# Substitutions at a helical site on an Oceanospirillaceae dehydrogenase

The target is a dehydrogenase from the Oceanospirillaceae, a family of mostly marine bacteria; the sequence may be only one domain of it. The binder is a minibinder of 63 residues. Everything below, poses and outcomes alike, is a structure prediction model's opinion of the interface; nothing was measured at the bench.

Target sequence: MTDFYTYHLNLMKLAYNNLIKQPPFNDPAISADDAEFLEQFEALTKGFEKNETWAYEEGQLILSRLVRAYPHLVHLVARDLFWLFGGDCLHHMADEELERFAELDEARAEAERKGEPFDYLSERTRRFN

Starting design: SVTAAQHNRMSRLAYYYIRKALRKGEKTPEEVFNLAYEKFKDYLSEEFVENLTQAVVDFLRSE

A model of the two together, with the target as the first chain:
């Protein structure tokens, strides 16, 4: 069983690990601006892990910067993270994608109201396959 | 009180609600916005209302 929090935290860690393997981030002469992006992404992961309130706003800014400055790498970041952070990130999501994520969130909310466990990974997999 | 996670969750659901309602084509953008404003009134902040507005703008741009 993988809950909502752990699921998204694992996706952030996965995204970071994939990004550091790609240009421009894998260059020994990485620019200050590119290094700052990686530092912000790592700090975001830690802030989200600690349930810091600023993480949602920062996540929106970081993913927006990814789309603008690193469009060739957007595919390495799960769409779930765009939904999670919301705000400006939602501009990049199709209506069908929004529907699936919203239905998944509503199903989780219903399980919480009933006091029932919700295996987020299993439900996400079922609804997107 | 509403946690940051819950506020954020409500904000993205409100975005979806507006997009879905506008896609049906049964209500004007103003009517849909006003329904969302009332439906999510417990979560309203400046940023939340901006998100509702953006959902309408994004829909109109996609048409």
């Amino acid at each position: 069983m993988t809950d909502f929090y752990t699921y998204h935290l694992n996706l952030m860690k996965l995204a970071y690990n994939n990004l550091i393997k790609q240009p421009p981030f894998n260059d020994p002469a990485i620019s200050a601006d590119d290094a700052e992006f990686l530092e912000q992404f790592e700090a975001l992961t830690k802030g989200f892990e600690k349930n810091e309130t600023w993480a949602y706003e920062e996540g929106q800014l970081i993913l927006s910067r990814l789309v603008r400055a690193y469009p060739h790498l957007v595919h390495l970041v799960a769409r779930d993270l765009f939904w999670l952070f919301g705000g400006d990130c939602l501009h990049h999501m199709a209506d069908e994608e929004l529907e699936r994520f919203a239905e998944l969130d509503e199903a989780r909310a219903e399980a919480e109201r009933k006091g029932e466990p919700f295996d987020y990974l299993s439900e996400r997999t079922r609804r997107f396959n | 009180s509403v946690t940051a996670a819950q506020h954020n969750r409500m904000s993205r659901l409100a975005y979806y609600y507006i997009r879905k309602a506008l896609r049906k084509g049964e209500k004007t953008p103003e009517e849909v916005f006003n329904l969302a404003y009332e439906k999510f009134k417990d979560y309203l902040s400046e940023e939340f209302v901006e998100n509702l507005t953006q959902a309408v703008v994004d829909f109109l741009r996609s048409e």

The site is mostly helical, with a loop running through it. It offers aromatic and greasy surface (Tyr56, Trp83, Leu90, Leu98, Ala102) beside acidic residues (Asp95, Glu99, Asp105, Glu106), with Arg108 as a basic neighbor. The binder approaches mainly with its first helix, while its third helix reaches target His91. The starting design was the first running best, and each variant was compared with the running best of its moment.

## Arg12Tyr

Arg12, on the binder's first helix, packed against target Trp83, hydrogen-bonded to the backbone of Leu84 and formed a salt bridge with Asp105, despite having Arg108 nearby. Engagement of the target by the Arg12Tyr variant was predicted to wane severely, so Arg12 stayed. The model could not place Tyr12 with confidence. Tyrosine is aromatic but uncharged, so the lost attraction to Asp105 is a likely cause.

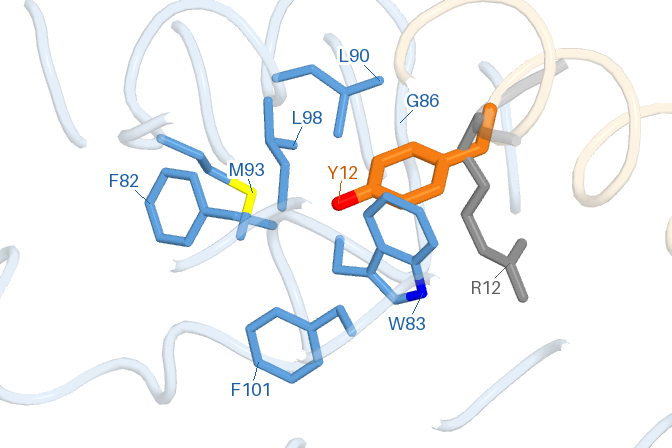
Arg12Tyr laid onto the earlier design's pose, old side chain gray and new one orange, with target residues including Trp83, Gly86 and Leu90 in blue. The close-ups each come from a single predicted structure, whose polar contacts are dashed; the text follows the consensus of the predictions, so the two can differ.

## Ala5Lys

Ala5 sat at the start of the first helix, its small side chain against target Tyr56. Ala5Lys was predicted to impair binding, and the substitution was dropped. The modelled Lys5 actually gained contacts, hydrogen-bonding to target Tyr5 and Asn51 and packing on Tyr5 and Tyr56, while Arg12 also touched Gly86. These contacts do not explain the result.

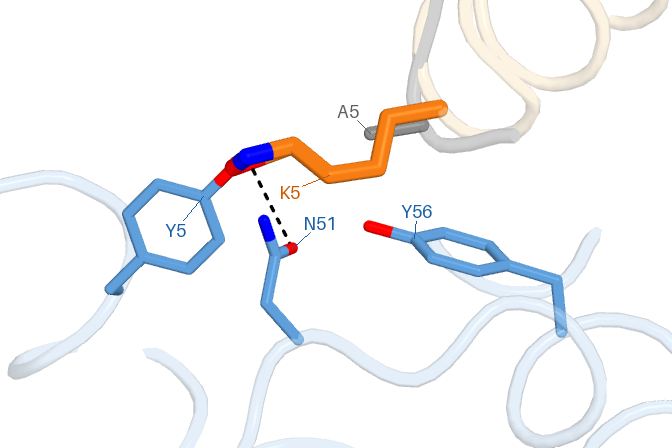
Ala5Lys beside target residues Tyr5, Asn51 and Tyr56.

## Tyr15His + Arg23Tyr

Two first-helix residues changed together. Tyr15 packed on target Leu90 and Leu98, and Arg23 lay at the edge of the site, only lightly in contact with Asp95 and Glu99. The Tyr15His + Arg23Tyr variant was scored against the running best, and its predicted binding was judged far worse. The running best was kept. Neither new side chain had a trustworthy position. The pair removed a large aromatic from a greasy patch and a positive charge from an acidic one, and this variant cannot say which mattered more.

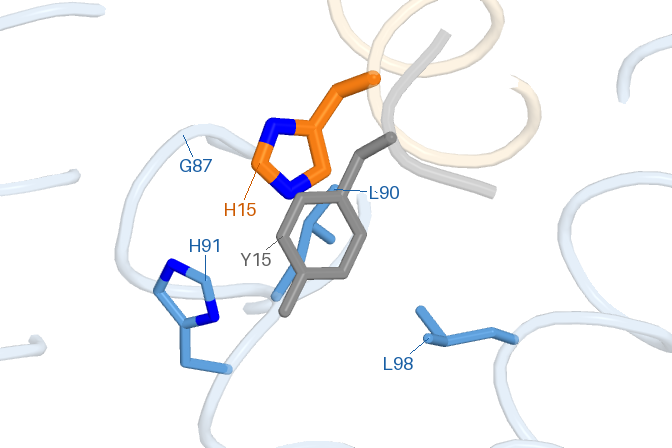
Tyr15His, with target residues Gly87, Leu90, His91 and Leu98.

## Leu13Ala

Leu13 packed on target Trp83 and Ala102. Predicted engagement of the target by the Leu13Ala variant persisted essentially unchanged, and the running best retained Leu13. Ala13 made no steady contact with the target. Leucine's packing here apparently contributed little to the prediction, though the contacts do not show what made up for it.

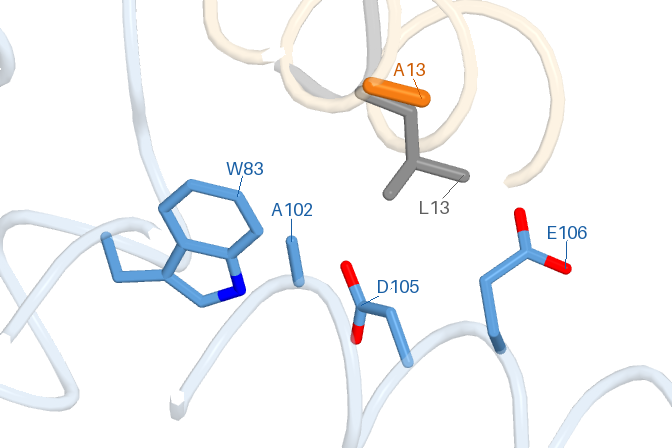
Leu13Ala, with target residues Trp83, Ala102, Asp105 and Glu106.

## Tyr16Arg

Tyr16 packed on target Leu98, Glu99 and Ala102. Tyr16Arg was predicted to impair binding, and by a wide margin, so Tyr16 remained. No dependable placement emerged for Arg16. Glu99 might have welcomed a positive charge, but Leu98 and Ala102 are nonpolar, and a charged side chain probably sits poorly against them.

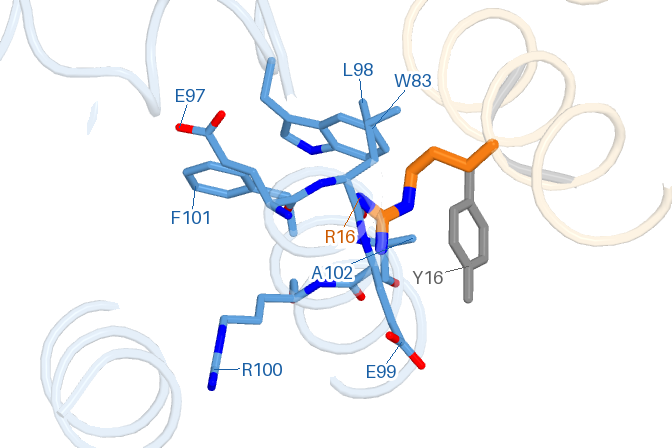
Tyr16Arg laid onto the earlier design's pose, with target residues including Leu98, Glu99 and Ala102.

## Arg9Val

Arg9 hydrogen-bonded to the backbone of target Asp105, with the like charge of Arg108 close by. The Arg9Val variant was scored against the running best, and its predicted binding was judged worse. It was not carried forward. Val9 only grazed Asp105 and Arg108. Elsewhere, binder Leu13 picked up packing on Glu106, and Arg19 gained hydrogen bonds to the backbones of Leu90 and Met93. Valine is short and uncharged, so it probably could not replace arginine's hold on Asp105.

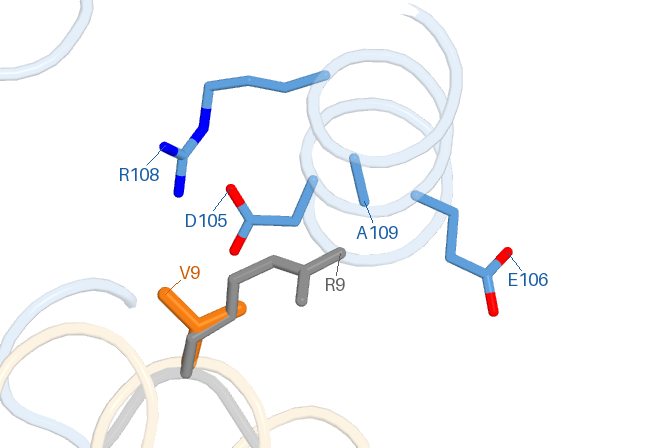
Arg9Val, with target residues Asp105, Glu106, Arg108 and Ala109.

## Arg12Asn + Tyr15Gly

This variant altered two positions already described: Arg12, with its contacts to target Trp83, Leu84 and Asp105, and Tyr15, packed on Leu90 and Leu98. Engagement of the target by the Arg12Asn + Tyr15Gly variant waned drastically in the prediction, and both original residues were kept. Neither replacement could be positioned reliably. Asparagine lacks arginine's charge and glycine has no side chain to pack, but the pair does not separate the two losses.

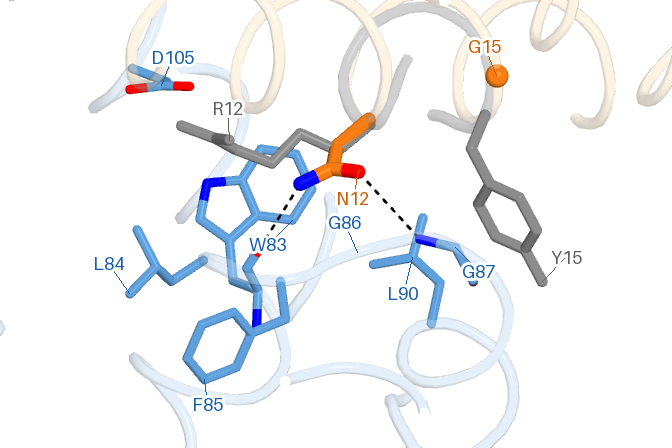
Arg12Asn and Tyr15Gly, with target residues including Trp83, Leu84, Leu90 and Asp105.

## Arg23Ser

Arg23 still had only light contact with target Asp95 and Glu99. Arg23Ser was predicted to impair binding severely, and Arg23 was retained. The position of Ser23 was too uncertain to read. Removing a positive charge that faces two acidic residues is a plausible reason, even though the starting contacts looked weak.

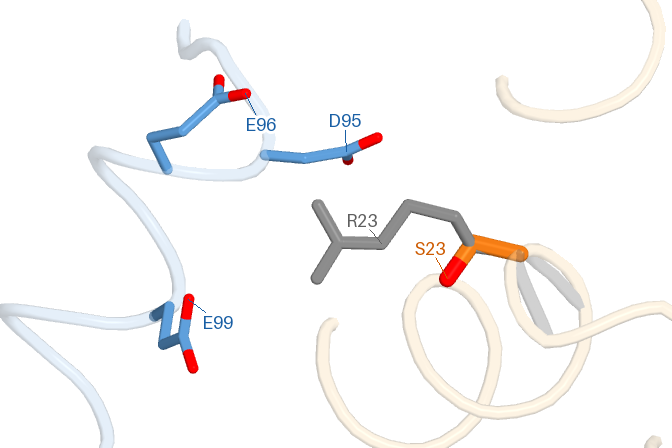
Arg23Ser laid onto the earlier design's pose, with target residues Asp95, Glu96 and Glu99.

## Asn8Asp + Arg9Val

Asn8 packed on target Tyr56 and hydrogen-bonded to the backbone of Leu84; Arg9 hydrogen-bonded to the backbone of Asp105. The Asn8Asp + Arg9Val variant was scored against the running best, and its predicted binding was judged far worse. Neither substitution was kept, and neither had a confident placement. Arg9Val alone had cost less, so the added Asn8Asp probably deepened the loss, perhaps because it puts a negative charge where a neutral side chain had fitted.

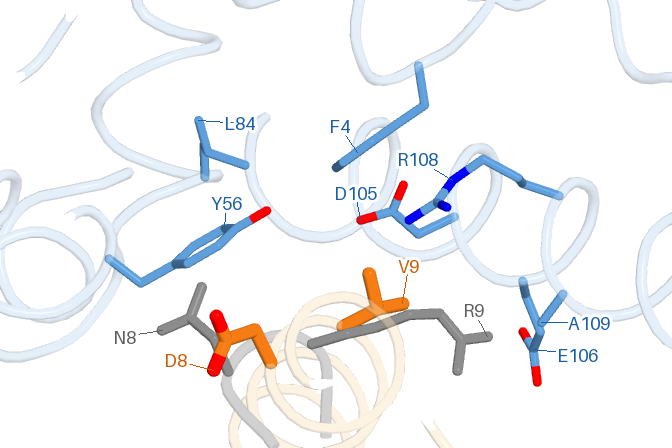
Asn8Asp and Arg9Val, with target residues including Tyr56, Leu84, Asp105 and Arg108.

## Tyr16Asn

Tyr16 still packed on target Leu98, Glu99 and Ala102. Predicted engagement of the target by the Tyr16Asn variant collapsed, leaving Tyr16 in the running best. Asn16 had no credible pose. As with arginine here, a polar side chain probably pairs badly with Leu98 and Ala102.

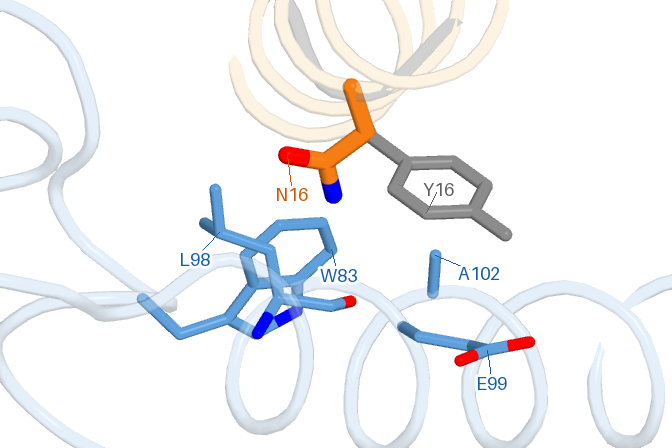
Tyr16Asn laid onto the earlier design's pose, with target residues Trp83, Leu98, Glu99 and Ala102.

## Tyr16Val

The same tyrosine, with the same contacts, was replaced by a smaller, purely greasy residue. Tyr16Val was predicted to improve binding, and this variant became the running best. Val16 kept the packing on target Leu98, Glu99 and Ala102 and added Trp83. Arg9 now formed a salt bridge with Asp105, while Arg12 lost its own and touched Gly86. A compact nonpolar side chain probably suits this patch.

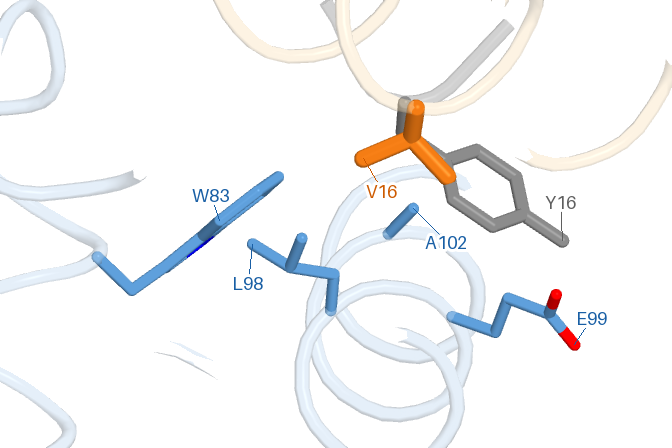
Tyr16Val, with target residues Trp83, Leu98, Glu99 and Ala102.

## Asn8Ser

In the new running best, Asn8 packed on target Tyr56 and hydrogen-bonded to the backbone of Phe85. The Asn8Ser variant was scored against it, and its predicted binding was judged far worse. Asn8 stayed. Ser8 only skimmed Tyr56, Leu84 and Phe85, and binder Asp58 lost its contacts with His91. Arg12 and Arg19 gained hydrogen bonds to the target's backbone, without apparent rescue. Serine is polar too, but probably too short to do asparagine's job.

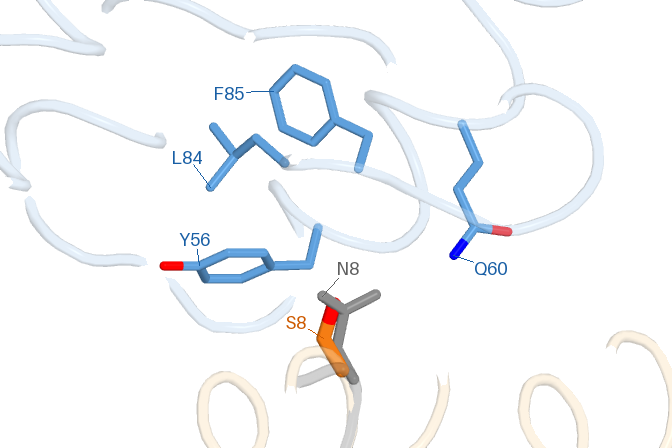
Asn8Ser, with target residues Tyr56, Gln60, Leu84 and Phe85.

## Arg12Trp

Arg12 now packed on target Trp83, Leu84, Gly86 and Leu90 and hydrogen-bonded to the backbone of Leu84. Engagement of the target by the Arg12Trp variant was predicted to fall steeply, and Arg12 was kept. Trp12 could not be placed with any certainty. Tryptophan offers bulk and aromaticity but no positive charge, which probably matters near Asp105.

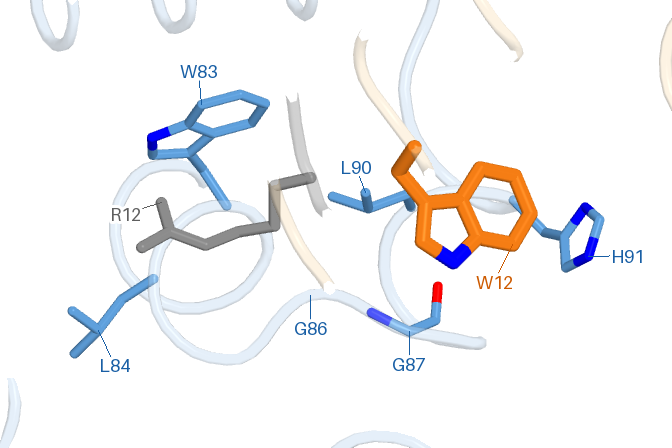
Arg12Trp, with target residues including Trp83, Leu84, Gly86 and Leu90.

## Arg19Ser

Arg19 formed a salt bridge with target Asp95. Arg19Ser was predicted to impair binding by a large margin, so the arginine remained. Ser19 scarcely reached Asp95, and a new hydrogen bond from Arg12 to the backbone of Trp83 did not compensate. Loss of the charge pairing is the likely reason.

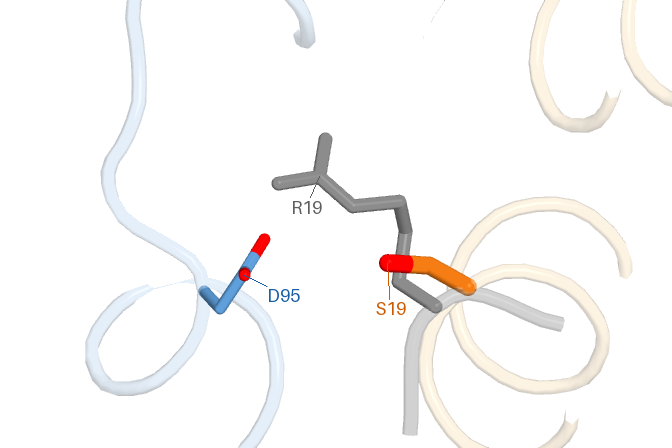
Arg19Ser, with target residue Asp95.

## Arg12Gln

Arg12 had the same contacts as before Arg12Trp. The Arg12Gln variant was scored against the running best, and its predicted binding was judged far worse. Arg12 stayed again. Gln12 hydrogen-bonded to the backbones of target Trp83 and Leu84 and packed on Trp83, Gly86 and Leu90, but Arg9 lost its salt bridge with Asp105. Because Gln12 held on to so much, the missing positive charge is the likeliest explanation.

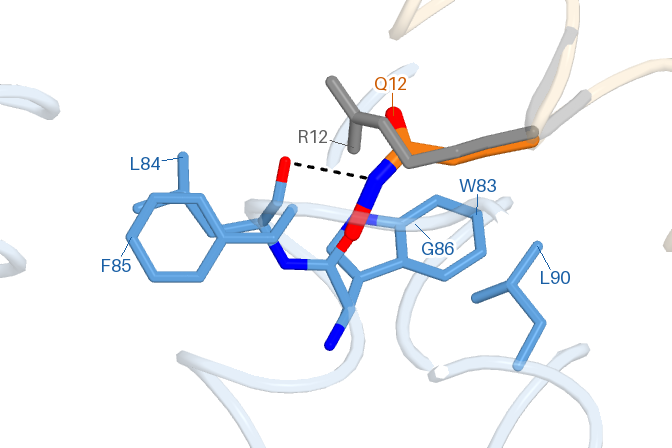
Arg12Gln, with target residues Trp83, Leu84, Phe85, Gly86 and Leu90.

## Ala4Asp

Ala4, in the loop before the first helix, packed on target Thr53. Engagement of the target by the Ala4Asp variant intensified in the prediction, and Asp4 joined Val16 in the running best. Yet Asp4 made less contact with Thr53 than alanine had, so the contacts leave the gain unexplained.

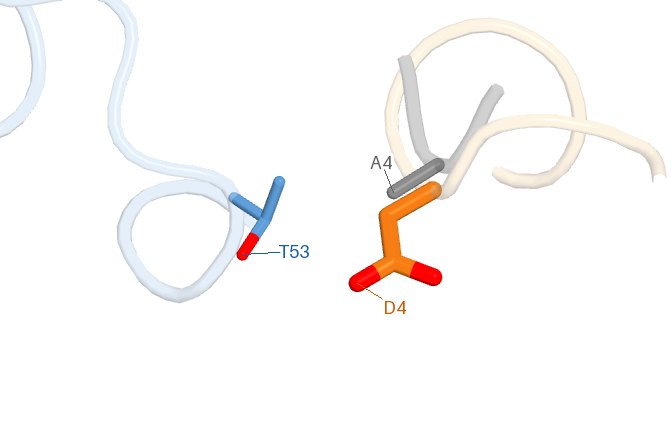
Ala4Asp, with target residue Thr53.

## Arg23Gly

In this background, Arg23 packed on target Asp95 and formed salt bridges with Asp95 and Glu99. Arg23Gly was predicted to impair binding, and it was not adopted. Gly23 had no lasting contact with the target. Losing the charge opposite two acidic residues is again the probable cause.

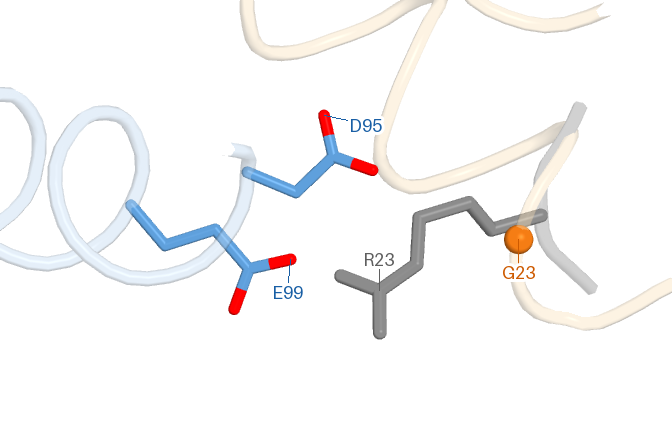
Arg23Gly, with target residues Asp95 and Glu99.

## Ala5Pro + Ala55Ser

Ala5 packed on target Tyr56, while Ala55, on the third helix, had no steady contact. The Ala5Pro + Ala55Ser variant was scored against the running best, and its predicted binding was judged better. Both substitutions were carried forward. Pro5 lost the Tyr56 contact, whereas Ser55 hydrogen-bonded to Asp88 and His91. Tyr15 also gained hydrogen bonds to His91, though some packing on Leu90 and Glu99 disappeared. Serine's new polar contacts may have helped, but the two substitutions were never separated.

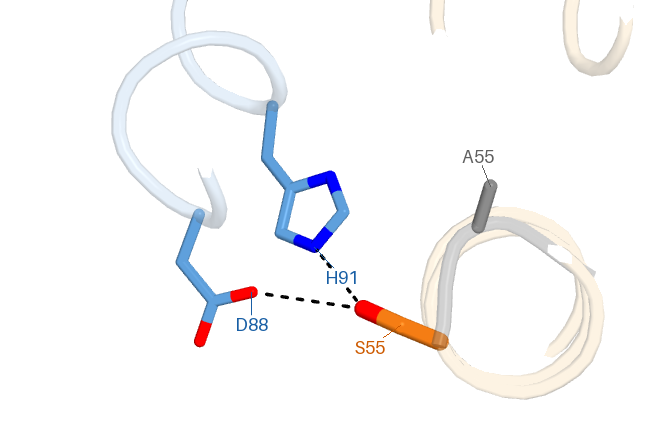
Ala55Ser, the old binder laid onto the new pose, with target residues Asp88 and His91.

## Arg9Met + Phe59His

Arg9 packed on target Asp105 and formed a salt bridge with it, and Phe59, on the third helix, packed on His91. Predicted engagement of the target by the Arg9Met + Phe59His variant persisted at about the same level, so the running best did not change. Met9 packed on Asp105 and Ala109, and His59 still packed on His91, but Ser55 lost its hydrogen bond to Asp88. Methionine's length may have preserved packing that valine could not, although the paired change clouds that reading.

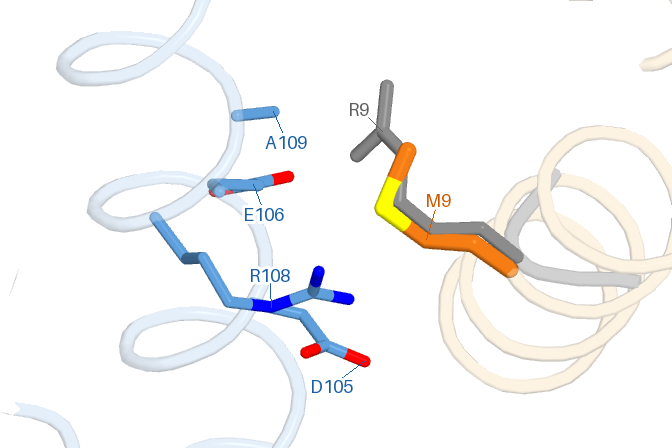
Arg9Met, with target residues Asp105, Glu106, Arg108 and Ala109.

## The overall best

The best design overall was the Ala5Pro + Ala55Ser variant, which also carried Ala4Asp and Tyr16Val. Its predicted binding was far better than the starting design's, with a confidently modelled interface.

Final design: SVTDPQHNRMSRLAYVYIRKALRKGEKTPEEVFNLAYEKFKDYLSEEFVENLTQSVVDFLRSE

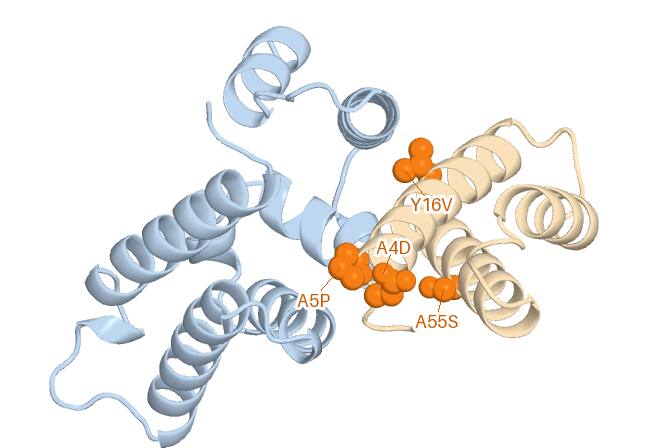
The whole final complex, target pale blue and binder pale orange, with side chains that differ from the start shown as orange spheres.

## What this target wants from a binder

The predictions favor a first helix that sets positive charge against the target's acidic residues. Arg12 is the clearest case: tyrosine, tryptophan and glutamine were each predicted to cost a great deal alone. Arg19, facing Asp95, and Arg23, near Asp95 and Glu99, also look worth keeping. Arg9 is less settled, since valine hurt in the predictions but methionine, tested alongside Phe59His, did not.

Position 16 favors a compact greasy side chain against Trp83, Leu98 and Ala102; valine beat tyrosine, while arginine and asparagine fared badly. Position 8 favors asparagine, with serine a poor stand-in and aspartate doubtful. Tyr15 probably deserves its aromatic ring, but it was only ever changed with a partner. Leu13 seems tolerant of trimming.

At the edges, aspartate at position 4 was favored for reasons the contacts do not show. Lysine at position 5 was not, despite its added contacts. Proline there and serine at position 55 were favored only as a pair. Above all, the predictions advise against neutralizing Arg12, Arg19 or Arg23, and against putting polar groups at position 16.